A single tryptophan lay among the polar and hydrophobic residues of the binding site on the target, an SH3 domain-containing protein from Ruminococcus. The binder was a nanobody of 120 residues.

Target sequence: MLLKAYRLPDEVRQQACLPAYFTFEWVDKTLKVDYCTYLNLRSGPSTDYPILRSVPAVTETHIIAKCTENGWYRVIANGTVAYQCGYYFSNIQ

Starting nanobody: EVQLVESGGGVVQPGGSLRLSCAASGFTISTYYMYWYRQAAGIERELIASINKRGILYYVDSVKGRFTISRDNSENTMYLQMNSLRAEDTGLYYCAADSGENPVSGIDYWGQGTLVTVSS

Backbone model:
């Protein structure tokens, strides 16, 4: 039951399996990971996207956008753009 | 008890091919997100390919067009076909599984790894 390997349009993937269009509010702030021991870093803004790695609590994280549909953050982690659930962040101060 | 057992690693010349297998027991692979990670010496373990519950594939750019992830649900086994191997592909290859249920649980299960060495 694998999708064929030829290039599917992003719009088809959105409608059938995973949305490719998310609305983001641009943000430029640094927060810390909180309310968990580890927070998963993913390739997209939901648990439908693969885990790249996990980061421990108190990790300071540069937030560059917030998904308006589900509150996930687009972040920069070690120079890489990725996504984390926004619930698990608090102010550094 | 959950187990992930990798096999198929070995020594291969540049340009060669290998097929890795990950046999799963204790859970049904079609209900999990399945992953291949690799770890080269001195480098953090990195995701290289994944297949989610719906069969949607993900590859990092460095392996696109050379590696193919697949699974056989009747054998409860995942595969990684590696073609056009390069010296930088050398490393310990792990399969991994994640239920995808929440944002904080991490990878649920890891295999022991199988070593791939690409040397001239």
């Amino acid at each position: 039951m694998l999708l064929k390997a030829y290039r599917l349009p992003d719009e088809v993937r959105q409608q059938a399996c995973l949305p490719a269009y998310f609305t983001f509010e641009w943000v430029d702030k640094t927060l810390k990971v909180d309310y968990c021991t580890y927070l998963n870093l993913r390739s997209g803004p939901s648990t439908d996207y693969p885990i790249l790695r996990s980061v421990p609590a108190v990790t300071e994280t540069h937030i560059i956008a917030k998904c308006t549909e589900n509150g996930w953050y687009r972040v920069i982690a070690n120079g890489t753009v990725a996504y984390q659930c926004g619930y698990y962040f608090s102010n550094i101060q | 008890e959950v187990q992930l057992v990798e096999s198929g690693g070995g020594v291969v010349q540049p340009g060669g091919s290998l097929r890795l297998s990950c046999a799963a027991s204790g859970f049904t692979i079609s209900t999990y997100y399945m992953y291949w990670y690799r770890q080269a010496a001195g480098i953090e373990r990195e995701l290289i390919a994944s297949i989610n519950k719906r069969g949607i594939l993900y590859y990092v750019d460095s392996v696109k067009g050379r590696f193919t992830i697949s699974r056989d649900n009747s054998e409860n086994t995942m595969y990684l076909q590696m073609n056009s191997l390069r010296a930088e592909d050398t490393g310990l290859y792990y399969c991994a599984a994640d239920s995808g249920e929440n944002p904080v649980s991490g990878i649920d299960y890891w295999g022991q790894g199988t070593l791939v060495t690409v040397s001239s």

Residues are numbered sequentially along each chain, without an antibody scheme. The structures and outcomes all came from computation, and none was confirmed by experiment.

At the start, the binder's CDR3 loop set Pro103 against target Trp72, Cys85 and Tyr88, and used its backbone to hydrogen-bond with target Asn40 and Arg42. CDR1, CDR2 and the framework covered the target stretch from Thr47 to Leu52. Each mutant was made from, and compared with, the parent sequence, meaning the best design up to that point.

## Mutant 1: position 104

The first swap was Val104 to Pro, and the result was predicted to bind more loosely than the parent sequence. This CDR3 valine had rested against target Cys36 and Tyr88, whereas the mutant could not be placed reliably. Two consecutive prolines may have constrained the loop too much.

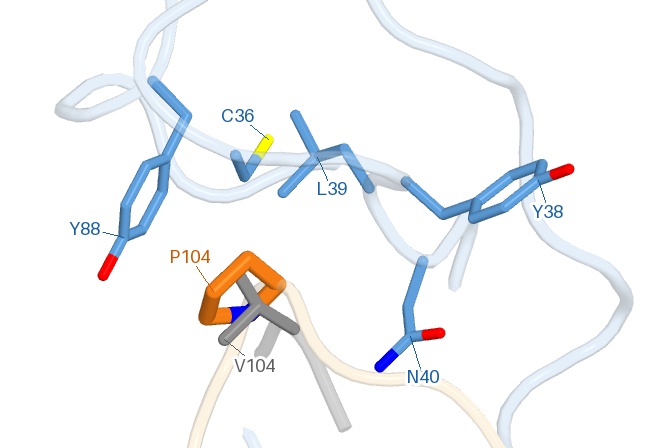
Val104 to Pro, with the old side chain in gray, the new one in orange, and target residues including Cys36 and Tyr88 in blue. These views use one predicted model apiece and draw its polar contacts as dashes; the text goes by what most predictions agree on, which may be fewer bonds.

## Mutant 2: position 107

Introducing Ile107 to Leu into the parent sequence loosened its predicted grip. Ile107, in CDR3, had only grazed target Ile51, yet the mutant had no dependable binding geometry. So marginal a contact did not explain the loss.

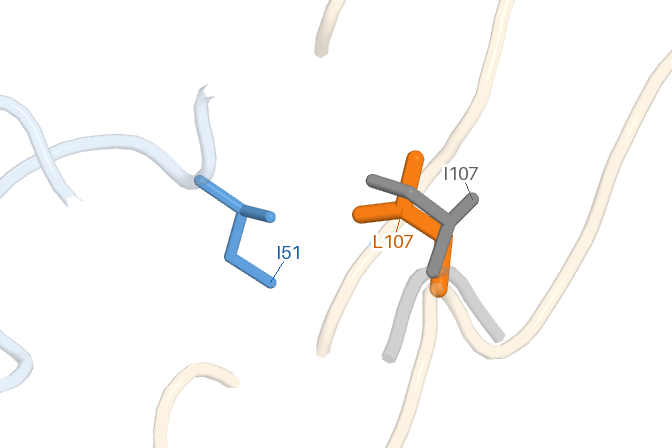
Ile107 to Leu beside target Ile51.

## Mutant 3: positions 103 and 106

Carrying Pro103 to Asp and Gly106 to Arg, the binder was expected to attach less firmly. Both CDR3 residues had made backbone hydrogen bonds to target Asn40, and no trustworthy complex emerged once they were replaced. Either a charge facing target Trp72 or bulk in place of glycine could have been responsible.

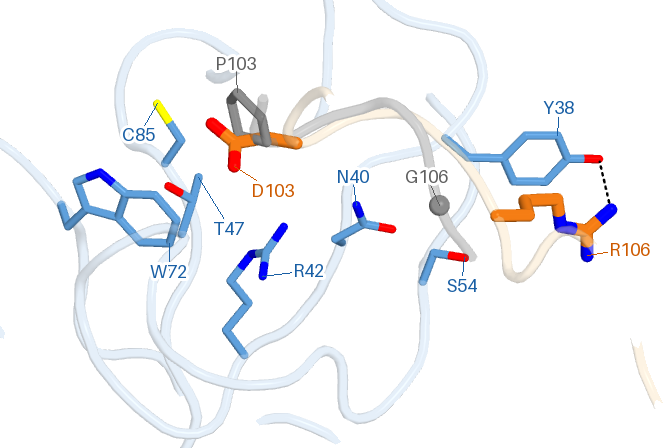
Pro103 to Asp and Gly106 to Arg, with target Asn40, Trp72 and Cys85.

## Mutant 4: positions 51 and 52

The mutant combining Ile51 to Phe and Asn52 to Tyr was modelled as a weaker binder than the parent sequence. In the binder's CDR2, Ile51 had made no steady target contact and Asn52 had brushed target Asp48. The mutant's placement was uncertain, and the contacts did not reveal which ring was at fault.

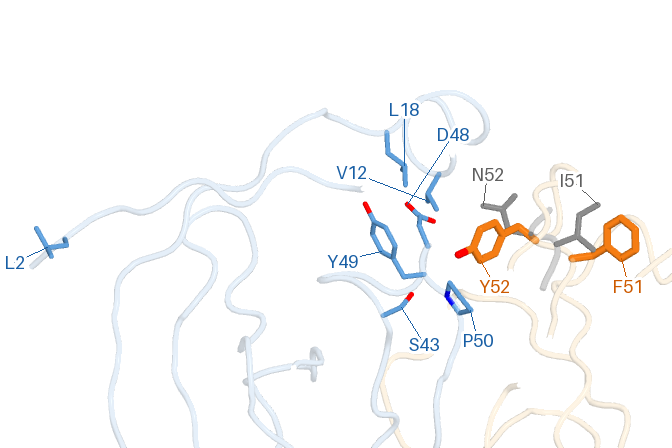
Binder Ile51 to Phe and Asn52 to Tyr, with target Asp48, Tyr49 and Pro50.

## Mutant 5: position 106

Gly106 to Glu was evaluated alone and gave a looser predicted binder. The glycine backbone had bonded to target Asn40, but the mutant found no convincing position. Since the arginine-bearing mutant had also lost ground, this part of CDR3 may have needed the small size or flexibility of glycine.

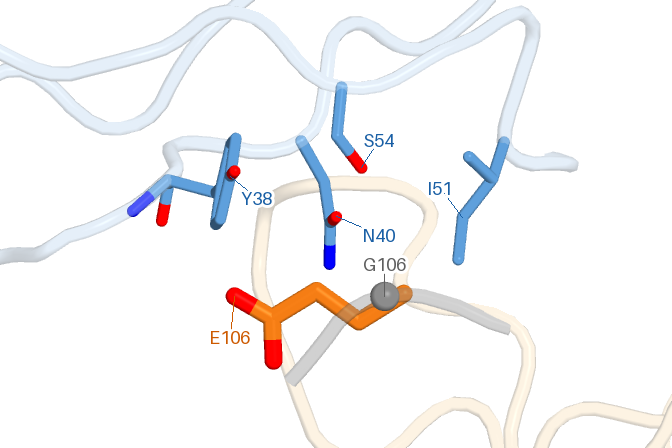
Gly106 to Glu laid onto the earlier design's pose, with target Tyr38, Asn40 and Ile51.

## Mutant 6: position 52

Grafting Asn52 to Trp onto the parent sequence weakened its computed hold. The asparagine had lightly touched target Asp48, and the new contacts could not be assigned with confidence. As with tyrosine earlier, a large ring may have crowded this part of CDR2.

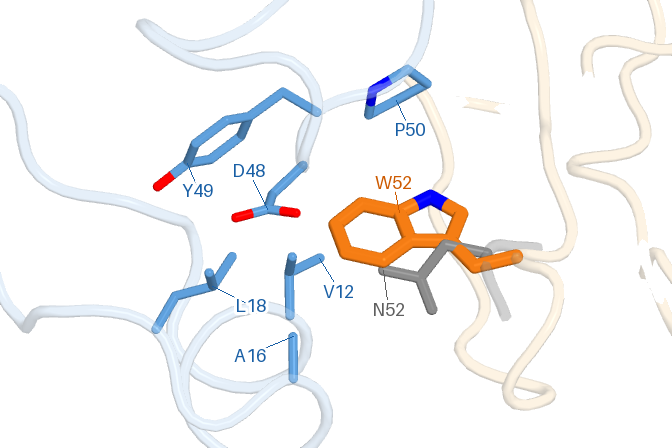
Asn52 to Trp, with target Leu18, Asp48 and Pro50.

## Mutant 7: positions 98 and 104

With Asp98 to Glu and Val104 to Thr, the binder was predicted to attach more firmly. In CDR3, Glu98 kept the packing against target Ile51 and added a salt bridge to target Arg42, plausibly because its extra methylene extended the carboxylate's reach. Thr104, similar in shape to valine, still met target Cys36 and Tyr88. Neither swap was isolated, and both entered the parent sequence.

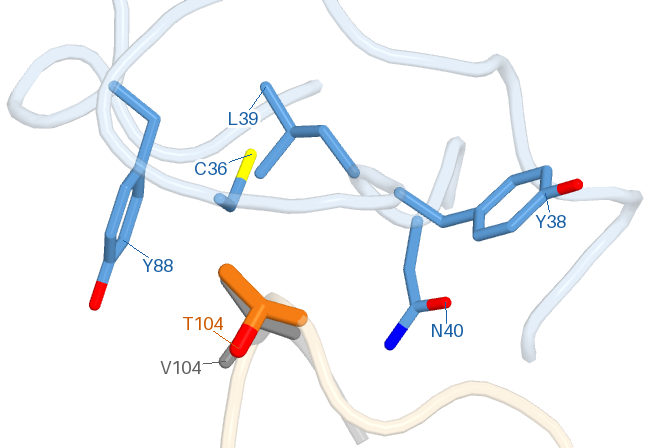
Val104 to Thr, with target Cys36 and Tyr88.

## Mutant 8: positions 103 and 104

A mutant with Pro103 to Asp and Thr104 to Arg was built from the new parent sequence, and it was the weaker predicted binder. The original pair had covered target Cys36, Thr47, Trp72, Cys85 and Tyr88, while the charged pair yielded no reliable complex. This largely nonpolar patch probably suited charges poorly, although the two effects could not be separated.

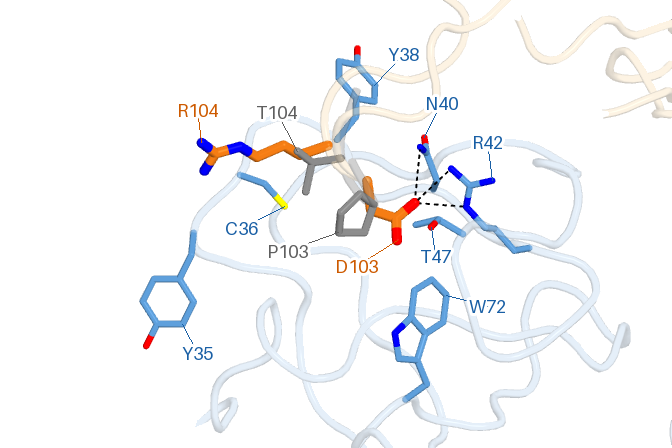
Pro103 to Asp and Thr104 to Arg, with target Cys36, Asn40 and Trp72.

## Mutant 9: position 98

The swap under evaluation was Glu98 to Leu, and computed binding was looser. Glutamate had paired with target Arg42 and leaned on target Ile51. The mutant's arrangement was unresolved, but leucine cannot form a salt bridge, which suggested that the charge mattered.

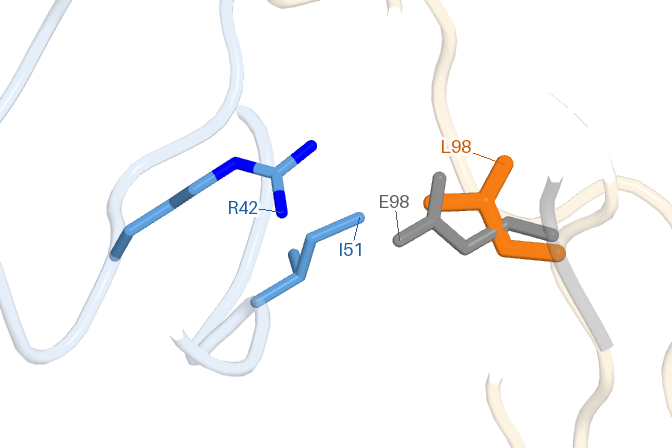
Glu98 to Leu, with target Arg42 and Ile51.

## Mutant 10: position 35

Introducing Tyr35 to Phe greatly loosened the binder's predicted grip. This CDR1 tyrosine had lain against target Pro50 and hydrogen-bonded to the backbone of target Ile51. Removing only its hydroxyl left no credible docking, implying that the bond was an important anchor.

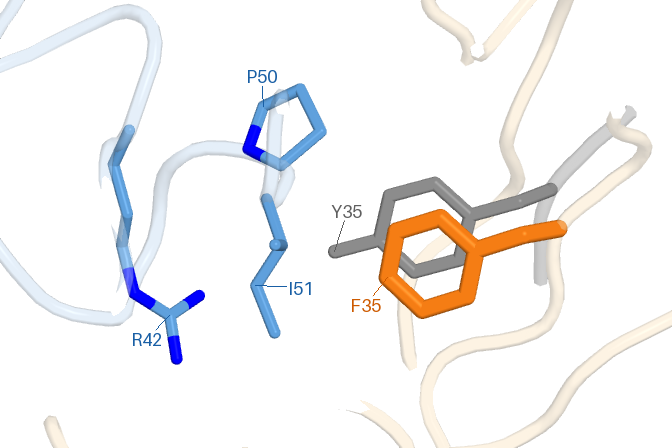
Binder Tyr35 to Phe, with target Arg42, Pro50 and Ile51.

## Mutant 11: position 33

Carrying Tyr33 to Leu, the binder was expected to attach more firmly, and the swap was kept. The CDR1 tyrosine had bonded to the backbone of target Asp48 and pressed on target Asp48, Tyr49 and Pro50, which leucine merely skimmed.

Elsewhere, binder Arg54 gained packing with target Leu18, and the backbone bond to target Asn40 from binder Asn102 gave way to one from Ser105. Target Ile51 lost its packing with binder Tyr35 and its bond with binder Tyr37. The smaller side chain may have let the whole interface settle differently.

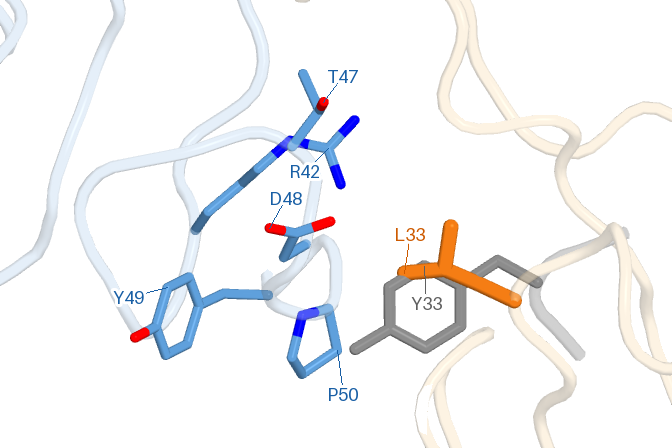
Tyr33 to Leu, with target Asp48, Tyr49 and Pro50.

## Mutant 12: positions 52 and 105

The mutant bearing Asn52 to His and Ser105 to Ala was modelled as weaker in binding than the parent sequence. Histidine packed against and bonded to target Asp48, replacing asparagine's bond to that residue's backbone, while Ala105 lost the backbone bond to target Asn40. Framework contacts were gained, but CDR2 lost packing with target Gln15 and Leu18. Neither swap could be singled out.

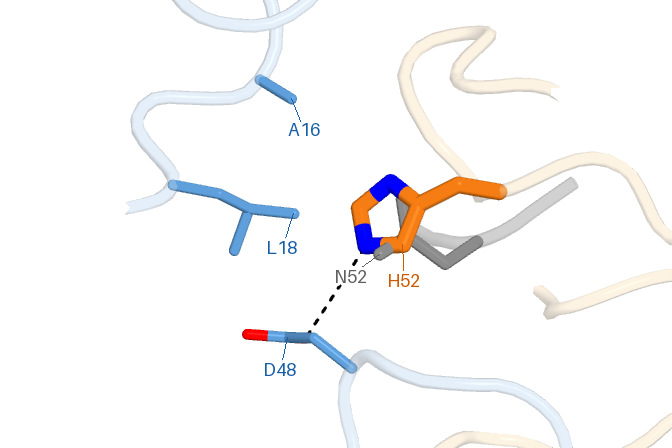
Asn52 to His, with target Ala16, Leu18 and Asp48.

## Mutant 13: position 56

Ile56 to Thr was examined next, and predicted binding was about as tight as that of the parent sequence, which was retained. Both CDR2 side chains touched target Val12 and Ala16, with threonine exchanging target Leu18 for Gln15. The position appeared to tolerate a smaller, more polar branched residue.

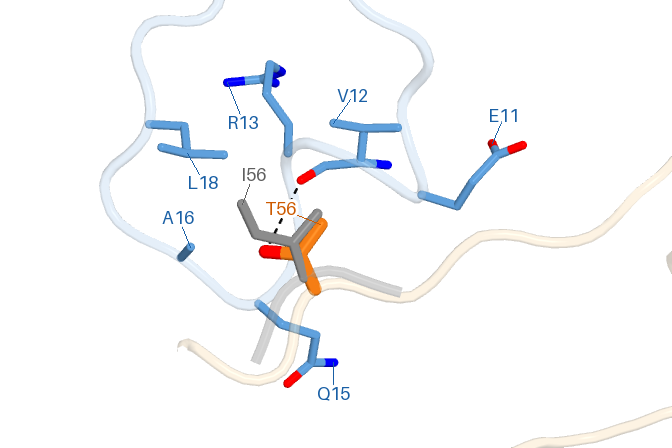
Ile56 to Thr, with target Val12, Gln15, Ala16 and Leu18.

## Mutant 14: position 105

Grafting Ser105 to Tyr onto the parent sequence improved its computed grip, and the swap was carried forward. Both residues bonded to target Asn40 through the CDR3 backbone. The ring made no new target contact, so the contacts left the gain unexplained.

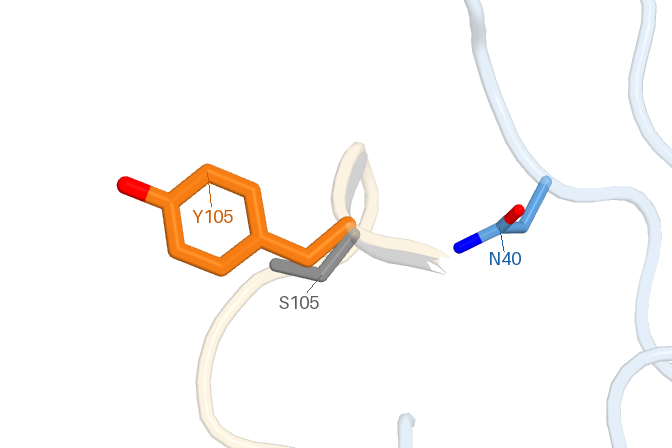
Ser105 to Tyr beside target Asn40.

## Mutant 15: position 58

With Tyr58 to Ile, the binder was predicted to attach less firmly. The CDR2 tyrosine had spanned target Ser43, Pro50 and Leu52, whereas isoleucine met target Tyr49 and Pro50. Binder Ile56 also lost contact with target Ala16. A long, flat ring probably covered this surface better than a short branched chain.

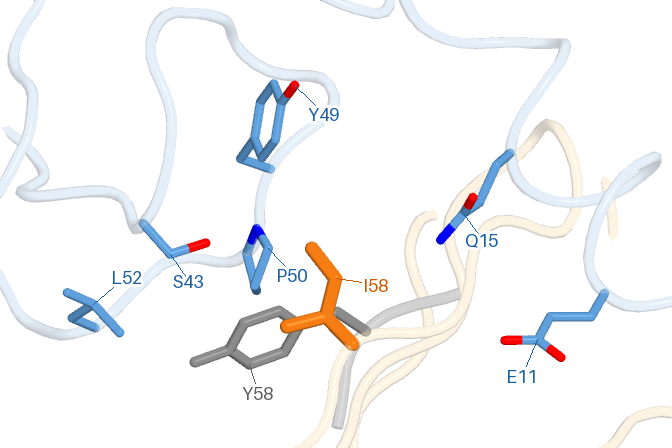
Tyr58 to Ile, with target Ser43, Tyr49, Pro50 and Leu52.

## Mutant 16: positions 57 and 103

Built with Leu57 to Phe and Pro103 to Ile, this mutant was a far weaker predicted binder than the parent sequence. Position 57, in CDR2, hardly reached the target in either form. Ile103 preserved the backbone bonds to target Asn40 and the packing with target Cys85 and Tyr88, but lost target Thr47 and Trp72. That loss was the likelier cause, though the swap was not tested alone.

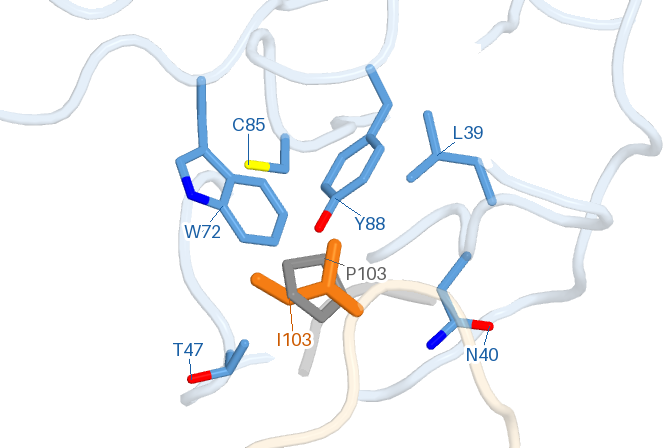
Pro103 to Ile, with target Asn40, Thr47, Trp72, Cys85 and Tyr88.

## Mutant 17: position 98

When Glu98 to Tyr was evaluated, modelled binding was far looser. The mutant could not be positioned with any certainty. Like leucine, tyrosine lacked the charge that had paired with target Arg42, and its greater bulk beside target Ile51 may have added to the cost.

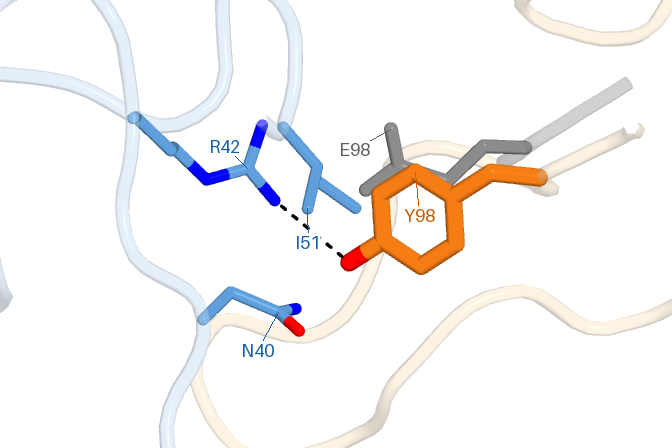
Glu98 to Tyr, with target Asn40, Arg42 and Ile51.

## Mutant 18: position 35

Introducing Tyr35 to Thr loosened the parent sequence's predicted hold. Threonine scarcely reached target Pro50 and made no bond to the backbone of target Ile51, presumably because its hydroxyl sat on too short a side chain. Binder Tyr37 took up a bond to that backbone and binder Leu33 gained packing, which may have softened the loss relative to phenylalanine.

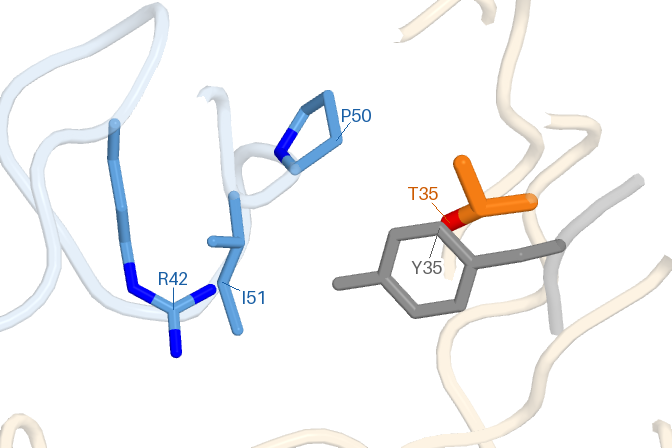
Binder Tyr35 to Thr, with target Arg42, Pro50 and Ile51.

## The resulting design

The best design was mutant 14, which combined Tyr33 to Leu, Asp98 to Glu, Val104 to Thr and Ser105 to Tyr. It was predicted to bind far better than the starting nanobody, and its interface was modelled with confidence.

Final sequence: EVQLVESGGGVVQPGGSLRLSCAASGFTISTYLMYWYRQAAGIERELIASINKRGILYYVDSVKGRFTISRDNSENTMYLQMNSLRAEDTGLYYCAAESGENPTYGIDYWGQGTLVTVSS

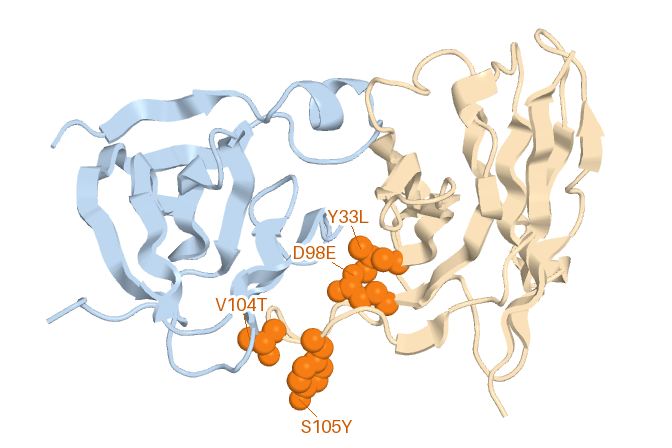
The whole final complex, with the target in pale blue, the binder in pale orange, and side chains that differ from the start as orange spheres.

The predictions favored a binder anchored in two regions. In CDR3, they favored Pro103 against target Trp72, Cys85 and Tyr88, a small branched residue at 104, backbone hydrogen bonds to target Asn40, and glutamate at 98 to pair with target Arg42. Around target Pro50, they favored tyrosines at binder positions 35 and 58, the first bonding to the backbone of target Ile51 and the second providing broad packing. Binder Leu33 and Tyr105 also helped, for less evident reasons, while position 56 accepted isoleucine or threonine.

The binder changes to avoid, by the same predictions, were an uncharged residue at 98, loss of the hydroxyl or the reach at 35, isoleucine at 58, proline at 104 and leucine at 107. Every mutant that replaced Pro103 or Gly106, or put a ring in place of Asn52, also fared worse, although most of these carried a second swap.